Student: A methionine sits amid the helical site on this target, a signal transduction histidine kinase dimerisation/phosphoacceptor domain-containing protein from Alienimonas. The binder is an antibody Fv.

Target, possibly a single domain: MSLPPASPDPDRLRQLGHDVKTYLGIVTMGLELLPALRDDPAQFDAMLAEIRSEGIAPLRELVAELAGDAAA

Starting binder: VH: QVQLQESGPGLVAPSQSLSITCTVSGFSLSDQLVNWVRQPPGKGLEWLGMIWIDGSADYNSALKSRLSISKDNSKSQVFLKMNSLHTDDTARYYCARTDLFALGYWGQGTTLTVSS VL: DIVLTQSPASLSASVGETVTITCRASGNVKNKLAWYQQKQGKSPQLLVYYASKLADGVPSRFSGSGSGTQYSLKINSLQPEDFGSYYCQHLYNAPYTFGGGTKLEIK

Folding the sequences together gives this model.
């Protein structure tokens, strides 16, 4: 399943690891917050949109980069 | 019932290393994020770092070269190590759990004095 | 790194007054802003999370507000037990910095 390893730039690997944690953190903590916002539809929708745009979407972009750009 | 408790050496000489342990109960370290925060006497709160579920950590930018945070999930313990201690590192050290983009549960803290 | 500037640094007020403490962020923290109360010799306690949500057990005389880079904690009808220090913190991105604190003294 995994791609053959390239000779990655150490700085790129550190940044990739940090980015993944950041995006996953937004998803995880955002989902934990949603029940507390259920009586506030504007904030509920805003947090859900943030989970999508700042968590899920960037994670999807990183996965696409890894699958399509093994040289990176 | 969520509980965090810090334990450390109390008194350490300058230039030595510090190791403080946060023992947690009522939750699993495989599910929750734990922070370290310190407070020098009479001063404000200073965030030191946070350990992620996978065991990696983020750190205070000014202290990063001297800090290491690790954990042992099976022992329910989080560890703070700080090298090259100065007297300015004298403070109360807290561990705290991240909840809802906040630090919802705090330990009582343990005092470290750095003195010759 | 996002810097939080808290004001005032100290404040004296009488029982029954309303006080407001402000927290200004050097960048947008998107409501990931918490407020803590710390009484002398005790651990901090969460008052407000997500800018405006009260933590369980916190009296309704406390309220948080704001967005973007400007946030406030308001205490209505100040009580003697509200004496202590107050800190803001953002949890938008690491490092998760604290404001410098506000010491509230009751006259």

How do they meet?

Tutor: That methionine, Met29, forms a nonpolar patch with Gly30 and Leu33, covered by CDR-H3. CDR-H2 reaches His18 and Lys21, while VL lysines pair with Asp40, Glu50 and Glu54. Binder residues carry VH or VL, numbered sequentially along each chain; the others are the target's. All structures and outcomes here are computational predictions, presumably reasonable guesses but not measured results.

Student: What does VL Tyr49Phe do?

Tutor: The score is essentially unchanged, so the parent, our best design so far, stays. Either ring at this framework position rests against Leu33 and Ala36, suggesting that the hydroxyl adds little.

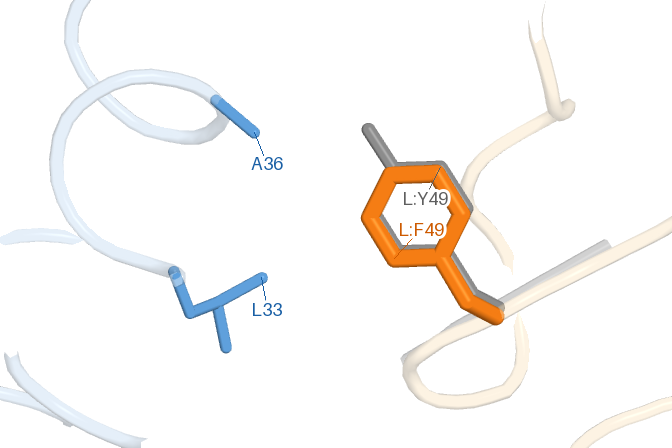
VL Tyr49Phe beside Leu33 and Ala36, with the old side chain gray, the new one orange and target residues blue. Throughout, dashed lines are the polar contacts of just the one model drawn; the text goes by what most predictions agree on, which may be fewer bonds.

Student: And VL Lys53Tyr, in CDR-L2?

Tutor: This mutant is superior by the score and becomes the parent. Tyrosine keeps the Leu37 contact and replaces a salt bridge to Asp40 with a hydrogen bond. Elsewhere, the VH Leu100 backbone gains a hydrogen bond to Glu32, VH Asp99 approaches that same acid, and VL Tyr50 leaves Gln43. The benefit may therefore lie partly beyond the mutated residue.

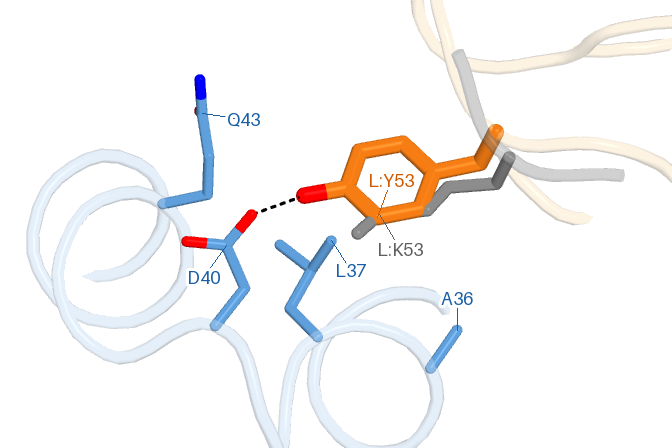
VL Lys53Tyr with Ala36, Leu37, Asp40 and Gln43.

Student: What about VH Ser56Tyr, in CDR-H2?

Tutor: Predicted affinity is lower. Serine hydrogen-bonds to Lys21, whereas tyrosine only lies against it, and VH Trp52 loses its own Lys21 contact. A small polar side chain seems to fit here more easily.

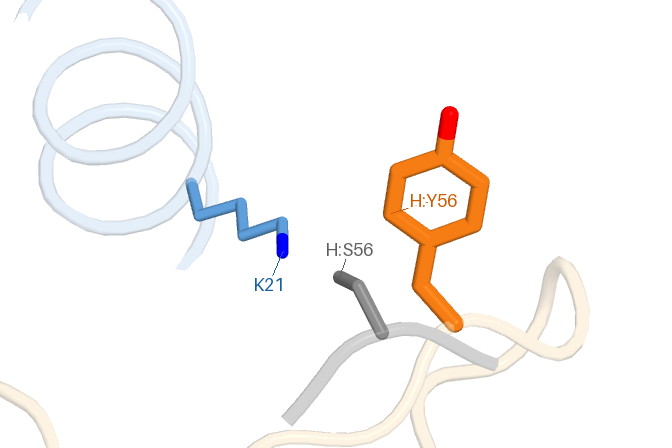
VH Ser56Tyr next to Lys21.

Student: How does VH Trp52Asp fare in the same loop?

Tutor: It is far inferior by the score, and the model cannot place the binder reliably. Tryptophan lies across Lys21 and Gly25. Glycine leaves the helix surface open to a broad ring, and a short acid probably cannot replace that cover, even near a lysine.

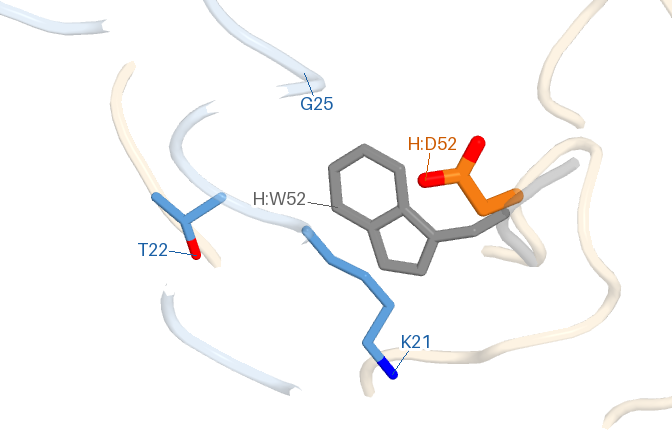
VH Trp52Asp laid onto the parent's pose, with Lys21, Thr22 and Gly25.

Student: Suppose VL Lys30Ser, Tyr50Thr, Tyr92Phe and Tyr96Phe come together?

Tutor: Predicted affinity falls, and the binding geometry is uncertain. In the parent, VL Lys30 pairs with Glu54 and VL Tyr50 contacts Leu33 and Met47, while the other two tyrosines contribute little contact. Shortening the first two could explain it, but the effects cannot be separated.

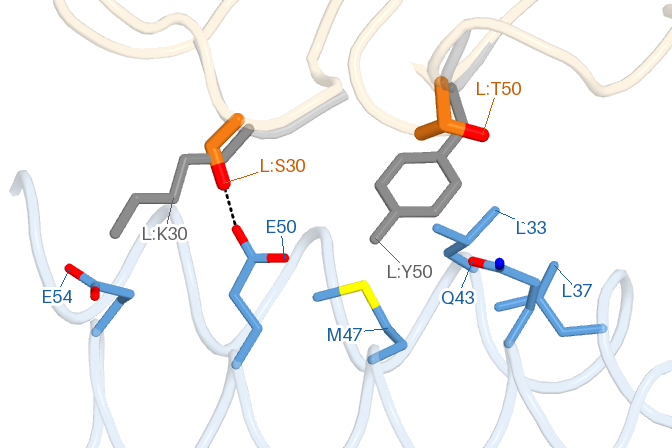
VL Tyr50Thr and Lys30Ser with Leu33, Met47, Glu50 and Glu54.

Student: What of VH Ser56His and Asp99Asn with VL Tyr92His and Tyr96His?

Tutor: That mutant is far inferior by the score, with no dependable pose. It removes the serine that bonds to Lys21, neutralises an acid near Glu32 and changes two marginal CDR-L3 rings. Any relief of charge repulsion is evidently insufficient, and no single mutation can be blamed.

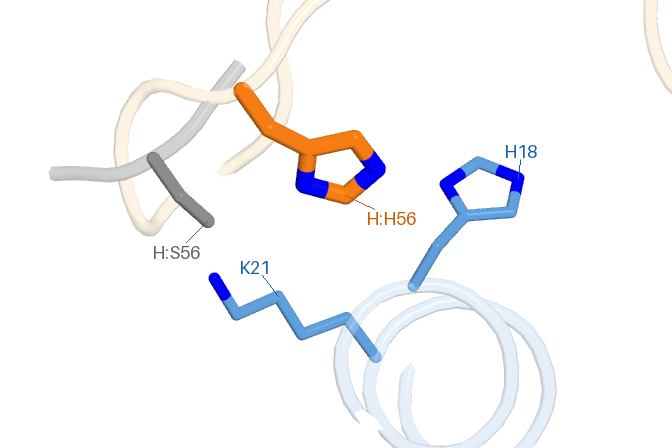
VH Ser56His near His18 and Lys21.

Student: And VH Thr98Ala and Leu100Gly with VL Lys32Glu and Tyr96Val?

Tutor: Predicted affinity is much lower, and the docking is unresolved. The VH mutations trim side chains touching Met29, Glu32 and Leu33, while VL Lys32Glu turns Glu50's salt-bridge partner into a like charge. Lost packing and repulsion are both plausible; VL Tyr96 had no stable contact to lose.

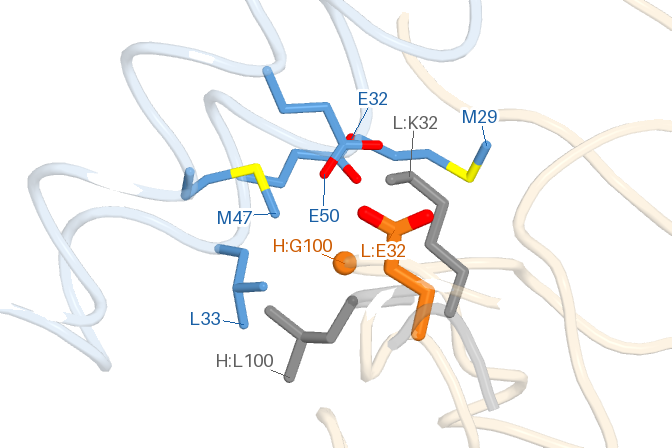
VH Leu100Gly and VL Lys32Glu with Met29, Glu32, Leu33 and Glu50.

Student: What happens with VH Phe101Trp, in CDR-H3?

Tutor: By the score, it is inferior. Phenylalanine touches Met29, Gly30, Leu33 and Met47; tryptophan reaches Ile26 but gives up Leu33. Despite new VL contacts with Ile26 and Glu50, the backbone bond to Glu32 and packing on Lys21 and Ala36 are lost. The larger ring may unsettle its neighbours.

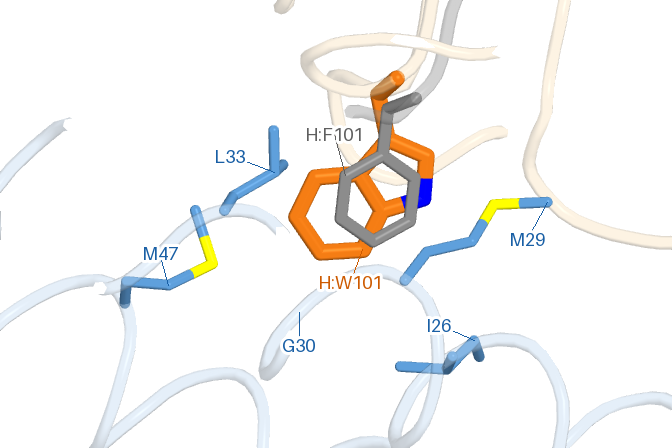
VH Phe101Trp among Ile26, Met29, Gly30, Leu33 and Met47.

Student: And VH Asp99Glu, in that loop too?

Tutor: Predicted affinity drops. Aspartate sits near the like-charged Glu32, which glutamate only grazes. That might seem helpful, but VL Tyr49 loses Ala36 and VL Tyr53 loses its bond to Asp40, perhaps outweighing any relief.

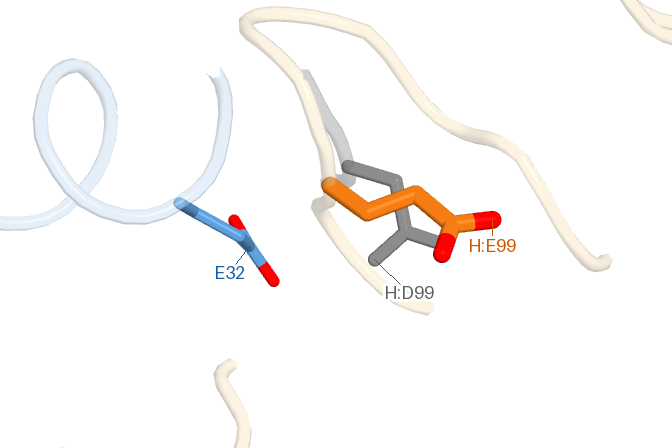
VH Asp99Glu beside Glu32.

Student: What does VH Ser56Trp give?

Tutor: An inferior mutant by the score. Tryptophan abandons Lys21 to pack against His18 and hydrogen-bond with it. VH Trp52 gains Thr22, but the backbone bond to Glu32 disappears. As with tyrosine, the ring apparently fails to repay what it displaces.

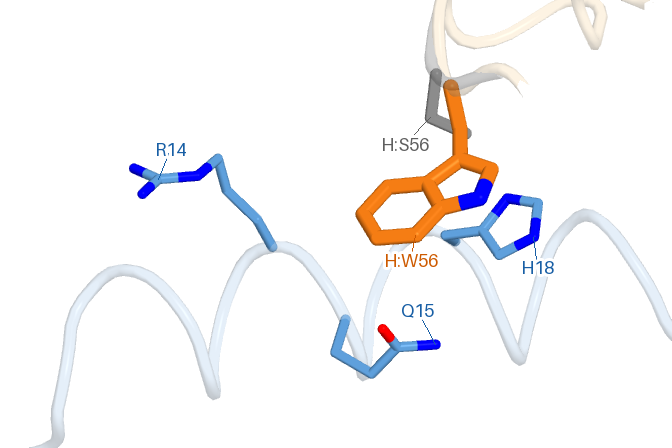
VH Ser56Trp with Arg14, Gln15 and His18, the old binder laid onto the new pose.

Student: How about VH Asp58Ala, Leu100Phe and Phe101Leu with VL Asn31Phe?

Tutor: Predicted affinity is far lower, and no trustworthy pose emerges. VH Asp58 and VL Asn31 only brushed His18 and Gln43, whereas the two CDR-H3 residues covered the patch around Leu33. Swapping them preserves hydrophobicity, so shape may matter, though the outer mutations could contribute.

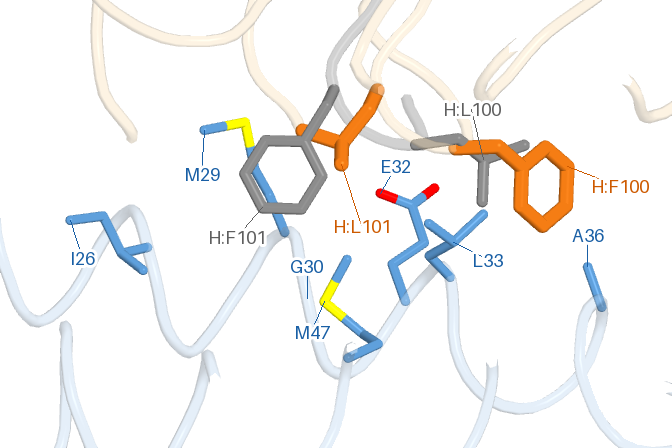
VH Phe101Leu and Leu100Phe with Met29, Gly30, Glu32, Leu33 and Met47.

Student: And VL Tyr50Leu, in CDR-L2?

Tutor: It is inferior by the score. Tyrosine spans Leu33 and Met47, but leucine holds no lasting contact, and the binder shifts. VH Leu33 and VH Met50 meet Met29, while VH Leu100 loses Glu32 and VL Tyr49 loses Ala36. The ring's reach probably helps set the pose.

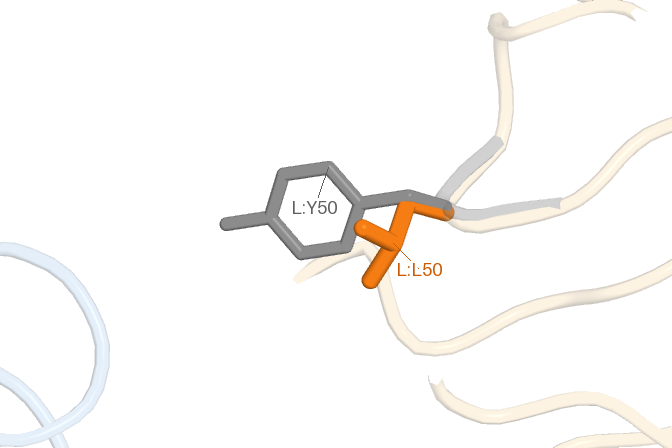
VL Tyr50Leu, the old binder laid onto the new pose, with no target residue close enough to draw.

Student: What about VH Gln32Asn, in CDR-H1?

Tutor: Predicted affinity is lower. Glutamine just skims Glu32, and the shorter asparagine has no consistent partner. CDR-L3 gains Ile26 and Thr22, while VH Ser56 loses packing on Lys21, VH Leu100 its Glu32 bond, and VH Phe101 its hold on Leu33. The faint local contact doesn't explain such scattered changes.

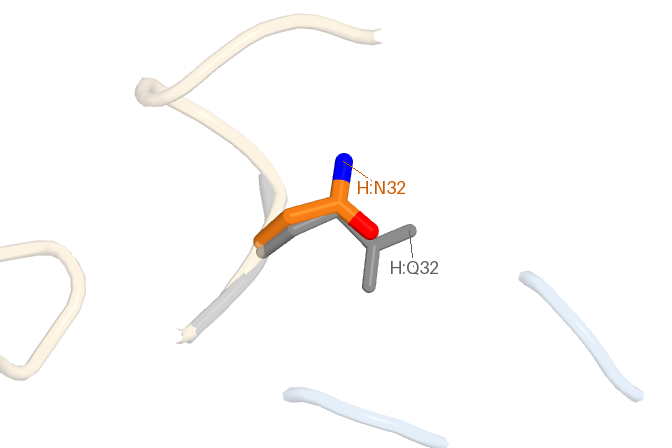
VH Gln32Asn, the old binder laid onto the new pose, with no target residue within drawing range.

Student: What comes of VH Asp99Glu and Phe101Tyr with VL Lys30Arg and Lys32Met?

Tutor: Predicted affinity is higher, and all four mutations pass into the new parent. VH Tyr101 keeps phenylalanine's contacts, while VH Glu99 only grazes Glu32. In CDR-L1, VL Arg30 forms salt bridges with both Glu50 and Glu54, where lysine reached only Glu54. VL Met32 trades the old Glu50 salt bridge for packing on Met47 and Glu50.

VL Tyr92 also gains Ile26 and a hydrogen bond to Glu54. Lys21 leaves VH Trp52 and VH Ser56 and bonds to the VH Ala57 backbone. Arginine's broad charged group is an attractive explanation, but the credit belongs to the set, especially since VH Asp99Glu alone was unfavorable.

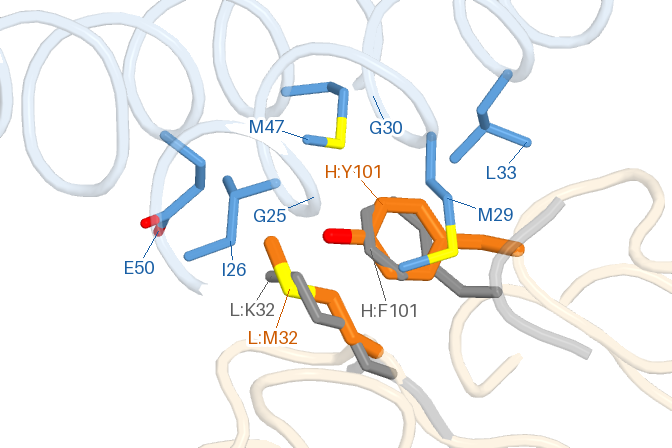
VH Phe101Tyr and VL Lys32Met with Met29, Gly30, Leu33, Met47 and Glu50.

Student: What does VH Ile53Glu do in CDR-H2?

Tutor: The score is about level, so the parent stays. Isoleucine had no regular partner, glutamate just reaches Thr28, and VH Leu33 picks up Met29. This position seems peripheral enough to tolerate a charge.

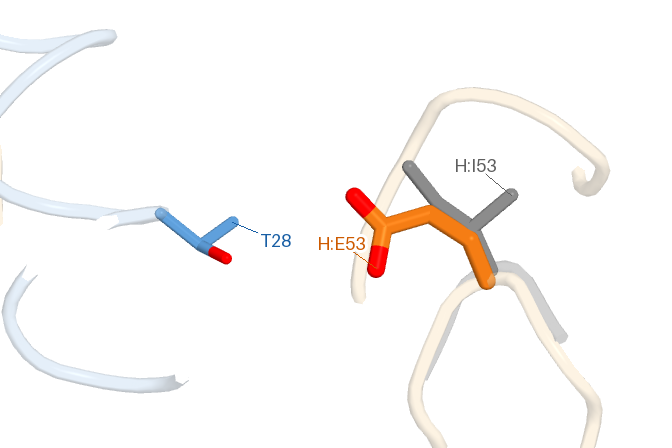
VH Ile53Glu near Thr28.

Student: And VL Arg30Asn?

Tutor: Predicted affinity falls sharply. Both salt bridges and the accompanying packing give way to a hydrogen bond with Glu50, and VL Tyr92 loses its bond to Glu54. This single mutation supports the inference that the acidic pair wants a long, positive side chain.

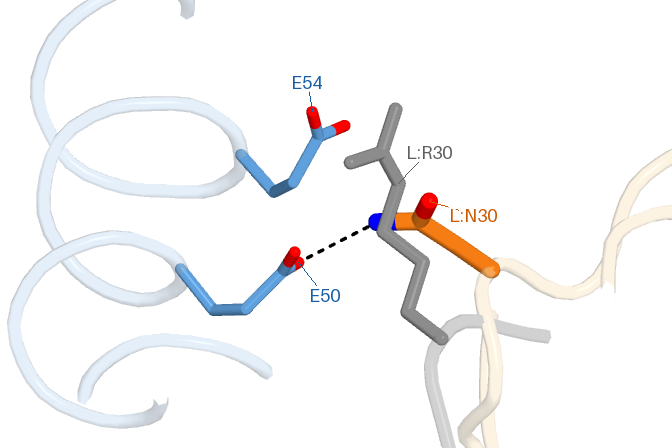
VL Arg30Asn facing Glu50 and Glu54.

Student: What about VL Tyr53Lys, which restores the starting residue?

Tutor: It is superior by the score and is carried forward. Lysine keeps tyrosine's contacts with Leu37 and Gln43 but makes no bond to Asp40. VL Tyr50 regains Gln43, and VL Ser52 hydrogen-bonds to it. Since the opposite swap helped earlier, the preference probably depends on the surrounding mutations.

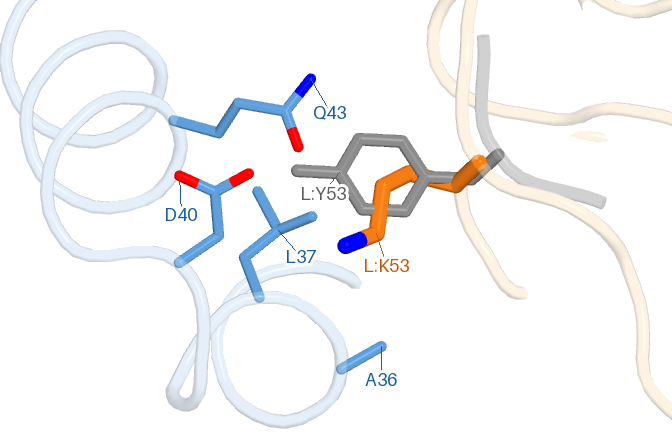
VL Tyr53Lys with Ala36, Leu37, Asp40 and Gln43.

Student: And VL Asn93Arg, in CDR-L3?

Tutor: Predicted affinity is practically the same, and the mutation is not kept. Asparagine hardly reaches Thr22; arginine packs against it and forms a salt bridge with Glu54. That acid already has VL Arg30, so another partner may add little.

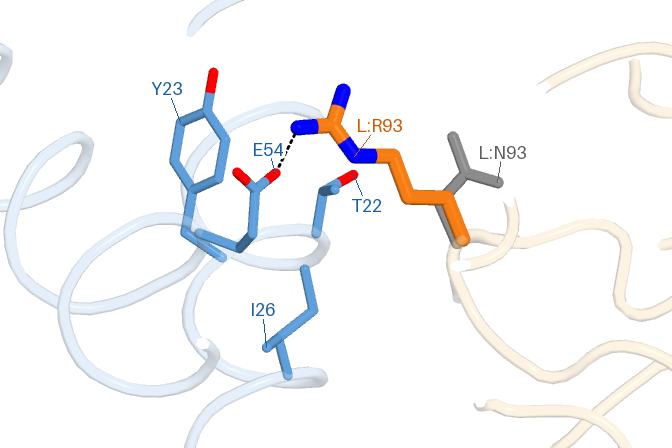
VL Asn93Arg with Thr22, Tyr23, Ile26 and Glu54.

Student: Which design is best overall?

Tutor: The one carrying VH Asp99Glu and Phe101Tyr with VL Lys30Arg and Lys32Met, and lysine again at VL 53. It is far superior to the start by the score, though the modelled interface is only moderately certain.

Its sequence: VH: QVQLQESGPGLVAPSQSLSITCTVSGFSLSDQLVNWVRQPPGKGLEWLGMIWIDGSADYNSALKSRLSISKDNSKSQVFLKMNSLHTDDTARYYCARTELYALGYWGQGTTLTVSS VL: DIVLTQSPASLSASVGETVTITCRASGNVRNMLAWYQQKQGKSPQLLVYYASKLADGVPSRFSGSGSGTQYSLKINSLQPEDFGSYYCQHLYNAPYTFGGGTKLEIK

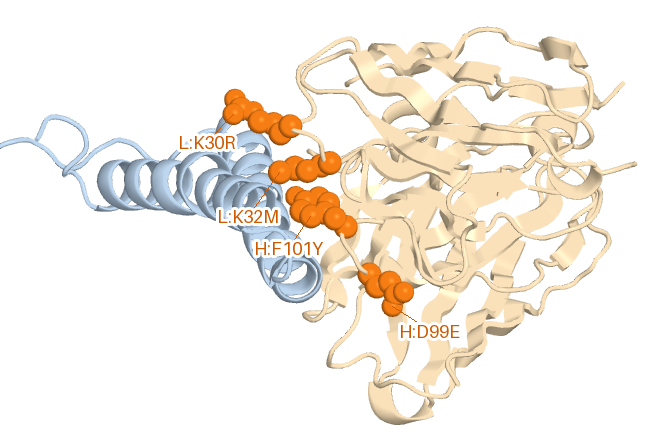
The whole final complex, target pale blue and binder pale orange, with side chains that differ from the start as orange spheres.

Student: So what does this target want from a binder?

Tutor: The predictions favor aromatic cover for its nonpolar surface: phenylalanine or tyrosine at VH 101 over Met29, Gly30, Leu33 and Met47, tryptophan at VH 52 over Gly25, and tyrosine at VL 50 across Leu33 and Met47. Either phenylalanine or tyrosine serves at VL 49. VH Leu100 adds packing on Leu33 and a backbone bond to Glu32, though it was never changed alone.

At the acidic edge, they favor arginine at VL 30 for Glu50 and Glu54, supported by VL Met32 and VL Tyr92. Near Lys21, they prefer serine to large rings at VH 56, while the choice at VL 53 depends on context. They argue against tryptophan at VH 101, an acid at VH 52, leucine at VL 50, and asparagine at VL 30 or VH 32. A new contact is worth little in these predictions if existing ones are lost to make it.